Interviewer: The target is a DUF3263 domain-containing protein from Microbacteriaceae, and its sequence, possibly one domain of the whole, is: MVAQPQYSSSPGDDLPEREQRILAFERQWWRHVGAKEDAIRSEFGLSAARYYQLLNAVIDLPAAVRHDPMLVRRLLRARDARTSARAAREFRTLPHDQESND
The binder is a nanobody, and its starting sequence is: QVQLQESGGGLVQAGGSLRLSCKASGITLSRYVTTWYRQAPGKERELVALISAFDDTNTVDSVKGRFTISRDNVQNTVYLEMNNLKPEDTAVYYCNAPRKALGLNYWGQGTQVTVSS
Where on the target does it sit?

Designer: Mostly on helices, around the target's Glu17, Arg18, Arg21, Ile22, Phe44, Arg50 and Leu54, with Gly45 and Leu46 in a loop alongside. The starting binder brings CDR1 and CDR2. Its Arg31 pairs with the target's Glu17, Asp55 with Arg18, and Asp56 with Arg50. Phe54 lies against Arg18, Ile22 and Leu54, while Leu50 and Ser52 sit by Gly45. Everything said here about structure and binding comes from a prediction model; none of it is a laboratory measurement.

Interviewer: For my report I need a short answer, if you would be so kind: what is the expected effect of Arg99 to Phe on binding?

Designer: Expected to diminish binding, by a large margin. Arg99, in the binder's CDR3, has no steady contact with the target in the starting design, and with Phe99 the model cannot settle on a way of docking the two proteins. The contacts don't explain why. The starting design remains the incumbent.

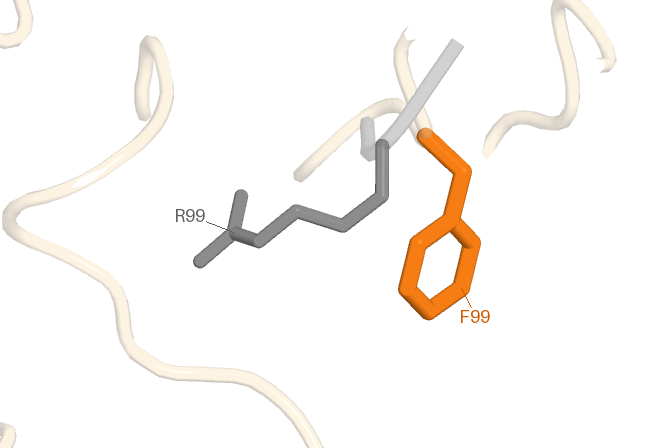
Arg99 to Phe in the binder, old side chain gray and new one orange; no target residue, which would be blue, is close enough to be drawn. These views use one predicted model apiece and draw its polar contacts as dashes; the text goes by what most predictions agree on, which may be fewer bonds.

Interviewer: Good or bad for binding: Ala53 to Val together with Lys100 to Arg?

Designer: Good, by the prediction, so both changes carry forward. Ala53, in CDR2, already touches the target's Phe44 and shares a backbone hydrogen bond with it. Val53 keeps both and adds contact with Arg18, plus a hydrogen bond to it from the binder's own backbone. Valine's larger nonpolar side chain probably helps, but the pair isn't separated. Arg100, in CDR3, makes no steady contact, and some CDR1 contacts with the target's Arg18 and Arg21 disappear.

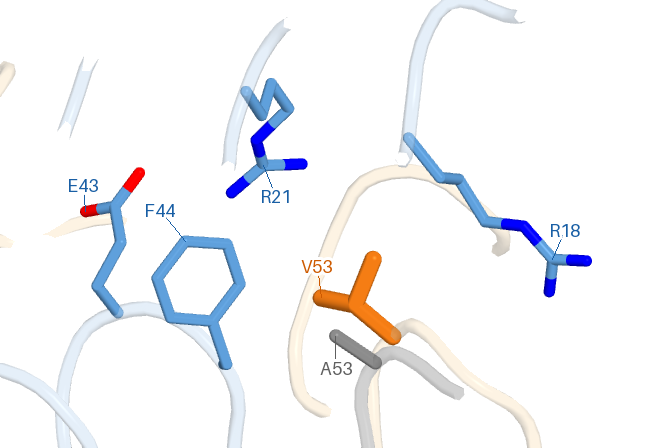
Ala53 to Val in the binder, near the target's Arg18, Arg21, Glu43 and Phe44.

Interviewer: Is the double change Phe54 to Tyr and Asp55 to Tyr deleterious to binding of the target?

Designer: Yes, deleterious, and severely so in the model, which no longer finds a dependable placement. In the incumbent, Phe54 rests on the target's Arg18, Ile22 and Leu54, and Asp55 forms a salt bridge with Arg18. Tyr55 has no negative charge to offer that arginine, a likely part of the loss, though the variant can't say which tyrosine does more harm. The incumbent stands.

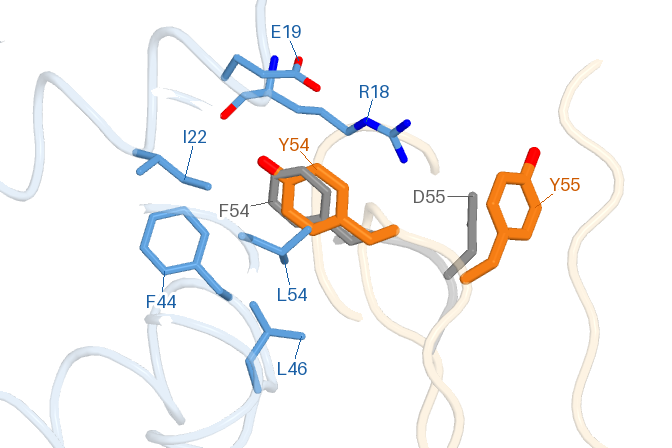
Phe54 to Tyr and Asp55 to Tyr, laid onto the earlier design's pose, with the target's Arg18, Glu19, Ile22, Phe44, Leu46 and Leu54.

Interviewer: Would the binder bind better or worse after Val53 to Ile and Arg99 to His?

Designer: Neither; the predicted binding is about the same, and the incumbent keeps Val53 and Arg99. Ile53 holds on to Phe44 and the backbone hydrogen bonds, but trades side-chain contact with the target's Arg18 for contact with Arg21. Arg99 had placed one positive charge near another, the target's Arg21; His99 instead touches that residue and hydrogen-bonds to it. Isoleucine and valine are similar greasy side chains, which fits the small effect, though one change could be masking the other.

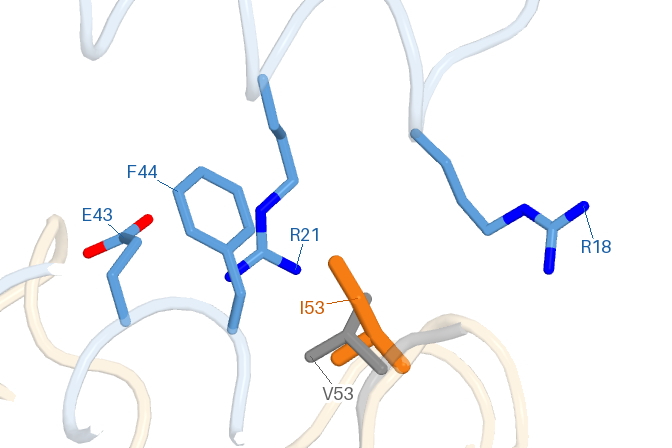
Val53 to Ile in the binder, near the target's Arg18, Arg21, Glu43 and Phe44.

Interviewer: Arg99 to Phe comes up again, now with Val53 and Arg100 in place. Would you expect it to loosen this binder's hold on the target?

Designer: No, the model expects a tighter hold this time, and Phe99 joins the incumbent. It lies against the target's Tyr7 and Arg21, where Arg99 had only brought like charge close to Arg21. Removing that repulsion and adding an aromatic surface is a reasonable explanation. The same change fails on the starting design, so its value depends on its surroundings, though whether Val53 or Arg100 makes the difference is unknown.

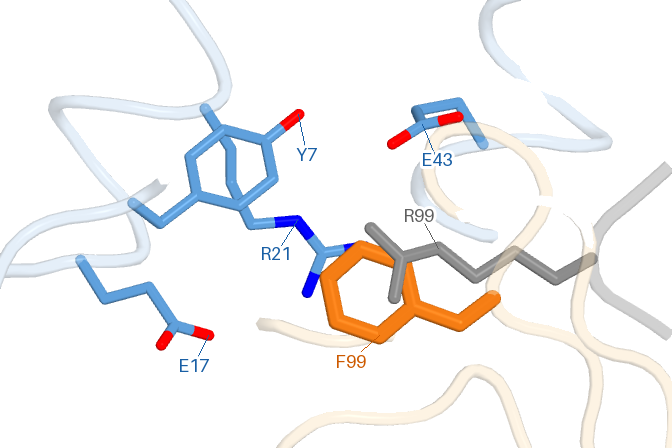
Arg99 to Phe in the binder carrying Val53 and Arg100, near the target's Tyr7, Glu17, Arg21 and Glu43.

Interviewer: For the report again, briefly: what is the expected effect of Arg100 to Gln on binding?

Designer: Expected to diminish binding, by a large margin. The contacts say little about why: Arg100 touches the target's Ser42, and so does Gln100. What does vanish is the positive charge, and with the acidic Glu43 next to Ser42 in the target, that may matter. Arg100 stays in the incumbent.

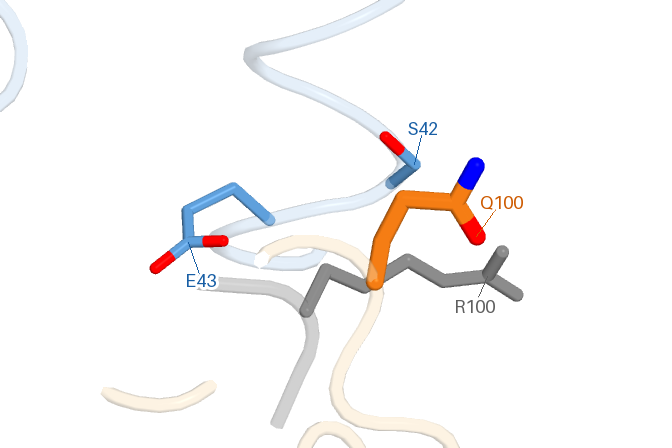
Arg100 to Gln in the binder, near the target's Ser42 and Glu43.

Interviewer: Good or bad for binding: Arg31 to Phe?

Designer: Bad, and the predicted drop is large. Arg31, in CDR1, forms a salt bridge with the target's Glu17, and its backbone hydrogen-bonds to Arg21. With Phe31 the model has no firm idea how the proteins meet. Phenylalanine carries no charge to answer Glu17, which is the likeliest reason. The incumbent is unchanged.

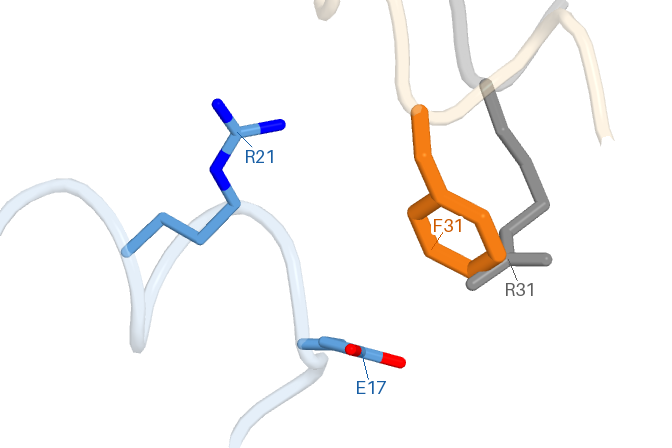
Arg31 to Phe in the binder, near the target's Glu17 and Arg21.

Interviewer: Is Pro98 to Leu deleterious to binding of the target?

Designer: No; it is advantageous in the prediction, and Leu98 is carried forward. Pro98 sits in CDR3 without a steady contact, whereas Leu98 reaches the target's Ser42. The longer, flexible side chain probably accounts for that new contact, although one contact may not be the whole story.

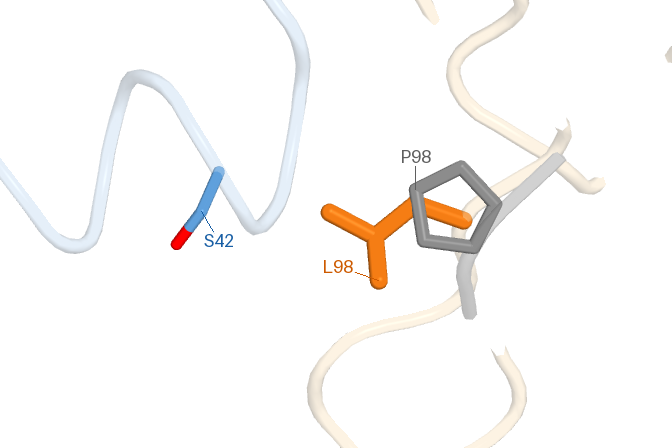
Pro98 to Leu in the binder, near the target's Ser42.

Interviewer: Would the binder bind better or worse after Leu50 to Ala?

Designer: Worse, apparently, according to the model. Leu50, in CDR2, lies against the target's Gly45, and Ala50 makes no steady contact there. Alanine is probably too small to fill the space. The binder's Phe54 also loses its touch on the target's Phe44. Leu50 remains in the incumbent.

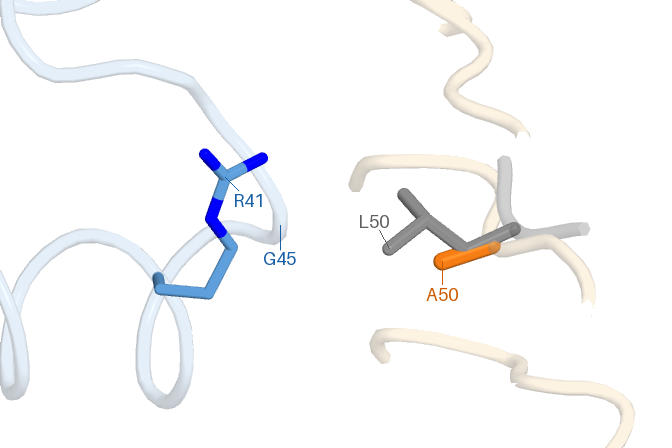
Leu50 to Ala in the binder, near the target's Arg41 and Gly45.

Interviewer: Same position, then. Would you expect Leu50 to Pro to loosen this binder's hold on the target?

Designer: Yes, it loosens in the prediction. Pro50, like Ala50, loses the contact with the target's Gly45. Both are smaller than leucine, so reach is again the plausible reason. The binder's Arg100 picks up contact with the target's Ala39, but that doesn't rescue the variant, and the incumbent stays as it is.

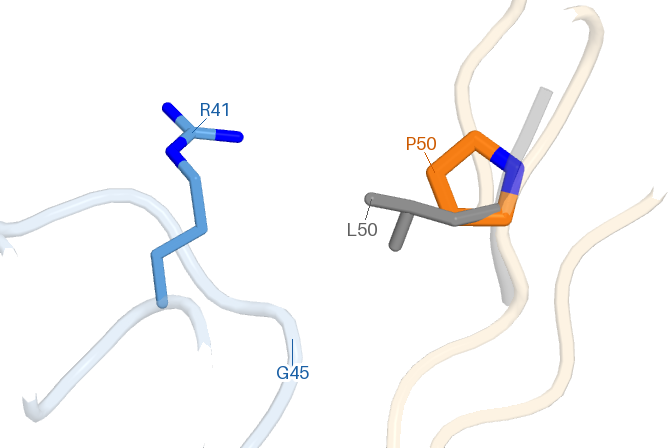
Leu50 to Pro in the binder, near the target's Arg41 and Gly45.

Interviewer: One line for the report, please: what is the expected effect of Phe54 to Leu on binding?

Designer: Expected to diminish binding, by a large margin. In the incumbent, Phe54 touches the target's Arg18, Ile22, Phe44 and Leu54. With Leu54 in the binder, the model can't place the complex reliably. Leucine is greasy too, but smaller and not aromatic, so it probably covers this patch less well. Phe54 stays.

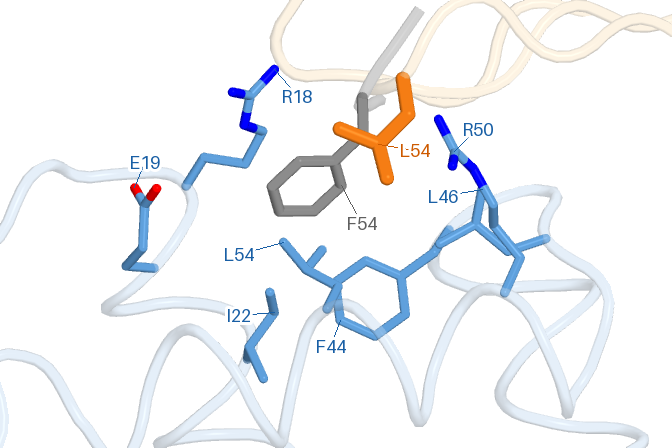
Phe54 to Leu in the binder, near the target's Arg18, Glu19, Ile22, Phe44, Leu46, Arg50 and Leu54.

Interviewer: Good or bad for binding: Ser52 to Gln?

Designer: Bad, with a large predicted loss. Ser52, in CDR2, sits against the target's Gly45 and Leu46, and the model finds no trustworthy arrangement once Gln52 replaces it. The bulkier side chain may simply not fit. The incumbent keeps its serine.

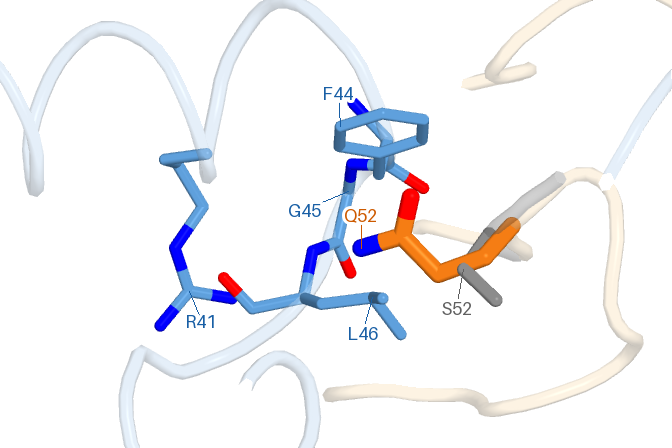
Ser52 to Gln, laid onto the earlier design's pose, with the target's Arg41, Phe44, Gly45 and Leu46.

Interviewer: Is the pair Phe54 to Val and Arg100 to His deleterious to binding of the target?

Designer: Yes, deleterious, and heavily so by the prediction. Val54 reaches only the target's Leu46 and Leu54, giving up Arg18, Ile22 and Phe44. His100 still touches Ser42 and Glu43 but lacks the salt bridge that Arg100 makes with Glu43 in the incumbent. The binder also shifts on the target, and Asp55 loses its salt bridge with Arg18. Valine's smaller size is a likely contributor, but the two changes can't be told apart. Neither is kept.

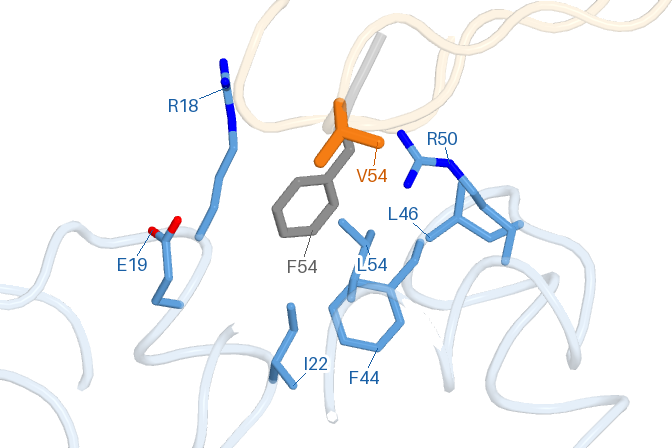
Phe54 to Val in the binder, near the target's Arg18, Glu19, Ile22, Phe44, Leu46, Arg50 and Leu54.

Interviewer: Would the binder bind better or worse after Val53 to Glu?

Designer: Much worse, the model suggests, with no credible docking left. Val53 rests on the target's Arg18, Arg21 and Phe44. One might hope a glutamate would pair with those arginines, but a charged side chain probably sits poorly against Phe44, where valine and isoleucine are both tolerated. Val53 stays in the incumbent.

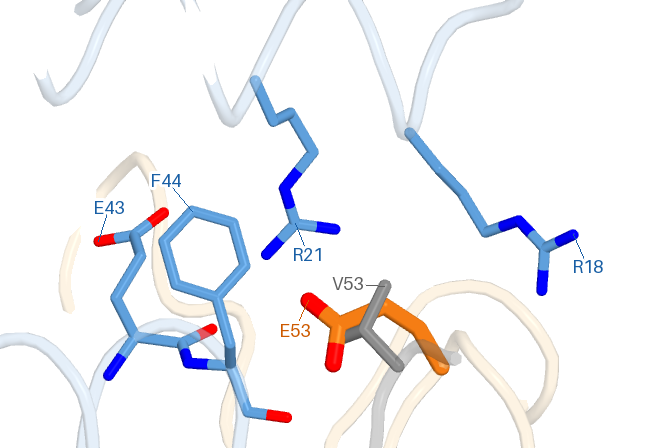
Val53 to Glu, laid onto the earlier design's pose, with the target's Arg18, Arg21, Glu43 and Phe44.

Interviewer: Would you expect Phe99 to Gln to loosen this binder's hold on the target?

Designer: Yes, it loosens in the prediction. Phe99 lies against the target's Tyr7 and Arg21; Gln99 loses the tyrosine and only grazes the arginine. A polar side chain without an aromatic ring likely has less to offer Tyr7. The incumbent keeps Phe99.

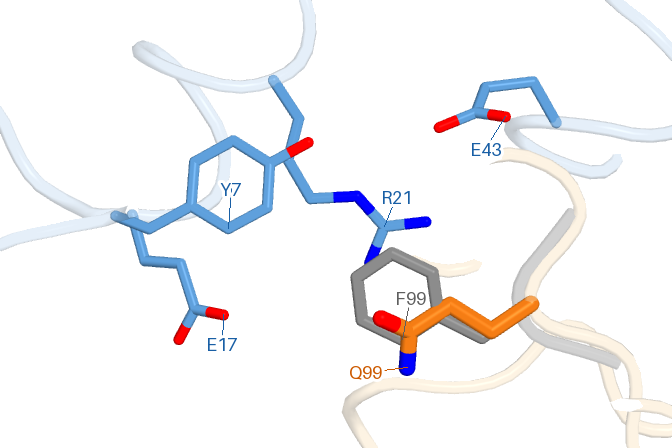
Phe99 to Gln in the binder, near the target's Tyr7, Glu17, Arg21 and Glu43.

Interviewer: And in short, for the report: what is the expected effect of Asp55 to Asn with Phe99 to Ile on binding?

Designer: Expected to diminish binding, by a large margin. Asn55 has no charge and loses the salt bridge with the target's Arg18, a probable cause of harm. Ile99 drops Tyr7 and has only slight contact with Arg21. The binder's Leu102 moves onto Tyr7, without making up the loss. How much each change costs is unclear, and the incumbent retains Asp55 and Phe99.

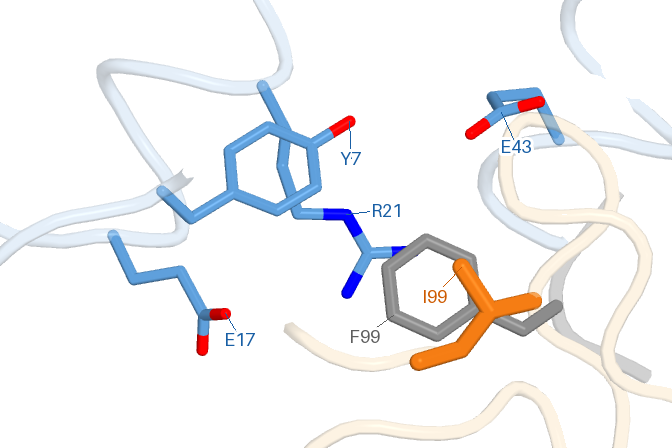
Phe99 to Ile in the binder, near the target's Tyr7, Glu17, Arg21 and Glu43.

Interviewer: Good or bad for binding: Ser52 to Trp?

Designer: Bad, again with a large predicted loss and no settled docking. Ser52 is snug against the target's Gly45 and Leu46, and tryptophan is far larger. Together with the glutamine result, this suggests that bulk is the problem here. Serine stays.

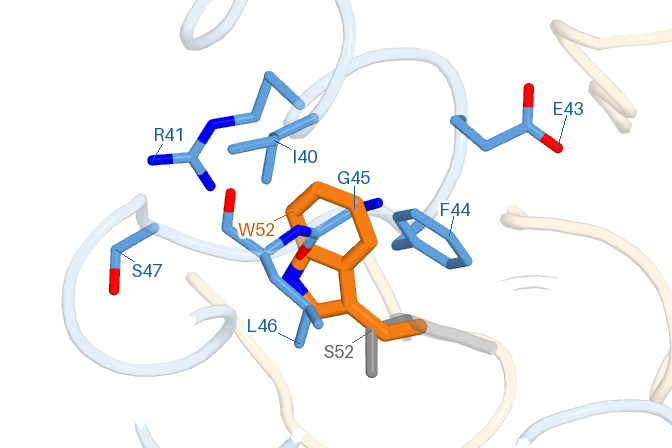
Ser52 to Trp, laid onto the earlier design's pose, with the target's Ile40, Arg41, Glu43, Phe44, Gly45, Leu46 and Ser47.

Interviewer: Is Phe99 to Asn deleterious to binding of the target?

Designer: Yes, deleterious, by a wide margin in the model. Asn99 loses the target's Tyr7 and hardly meets Arg21, much as Gln99 does. It is small, polar and not aromatic, which probably explains the lost contact. Arg100 gains the target's Ala39, to no evident benefit. The incumbent is unchanged.

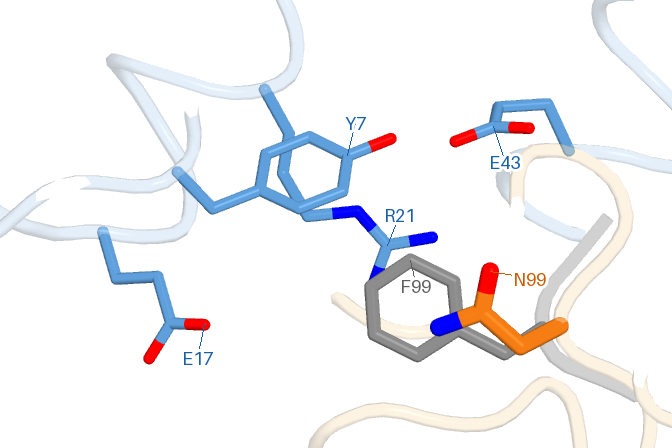
Phe99 to Asn in the binder, near the target's Tyr7, Glu17, Arg21 and Glu43.

Interviewer: Would the binder bind better or worse after Val33 to Ile and Phe54 to Tyr?

Designer: Far worse, according to the prediction. Val33, in CDR1, moves from the target's Phe44 and Gly45 to Ser42 and Glu43 once it is isoleucine. Tyr54 touches only Arg21, leaving Arg18, Ile22, Phe44 and Leu54. Leu50 and Val53 lose contacts as well. Tyrosine's polar hydroxyl may suit that greasy patch badly, but the variant doesn't isolate it. Neither change is adopted.

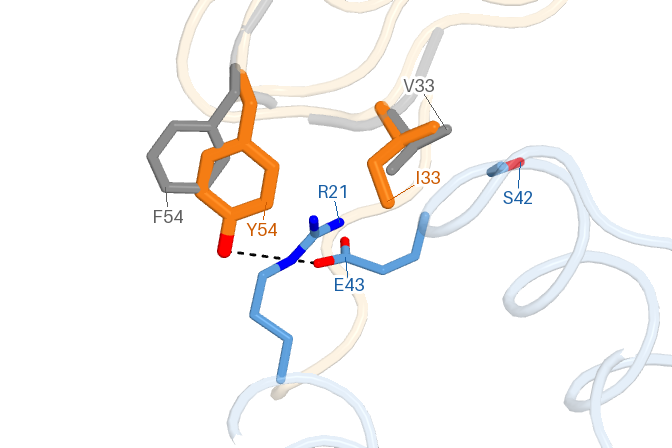
Phe54 to Tyr and Val33 to Ile, with the old binder laid onto the new pose, near the target's Arg21, Ser42 and Glu43.

Interviewer: Which design stands as the best overall?

Designer: The one carrying Ala53 to Val, Lys100 to Arg, Arg99 to Phe and Pro98 to Leu. It is predicted to bind far better than the starting design, with a confidently modelled interface. Its sequence is: QVQLQESGGGLVQAGGSLRLSCKASGITLSRYVTTWYRQAPGKERELVALISVFDDTNTVDSVKGRFTISRDNVQNTVYLEMNNLKPEDTAVYYCNALFRALGLNYWGQGTQVTVSS

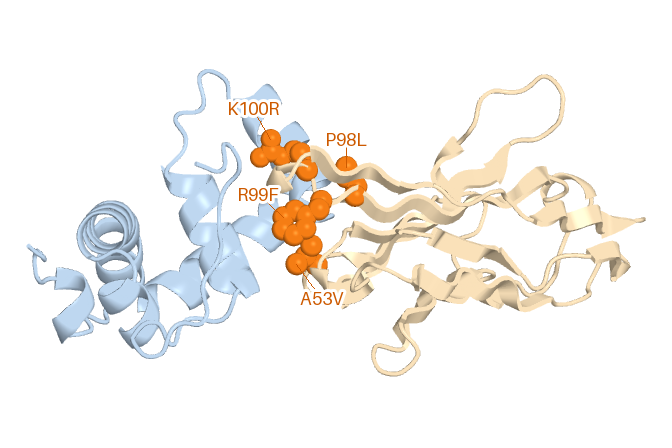
The whole final complex, target pale blue and binder pale orange, with the side chains that differ from the start as orange spheres.

Interviewer: So what does this target want from a binder?

Designer: The predictions favor charges that answer its own. Arg31 faces the target's Glu17, and losing it is costly. Arg100 faces Glu43; glutamine there does badly, as does histidine, though only alongside another change. Asp55 faces Arg18, but was replaced only in pairs, so its own worth is less certain. Asp56 faces Arg50 and was never varied.

Between those charges, the model favors greasy side chains of the right size. Phe54 covers Ile22, Phe44 and Leu54: leucine alone fails, and valine and tyrosine fail in pairs. Position 53 suits valine, probably isoleucine too, but not glutamate. Leu50 should keep its length beside Gly45, and Leu98 helps by reaching Ser42. At 99, phenylalanine meets Tyr7 and Arg21, though it pays off only after the changes at 53 and 100.

What to avoid is bulk at Ser52, small or polar replacements for Phe99, and loss of charge at 31 or 100. Val33 is best left alone for now, since its only replacement came with a change at Phe54.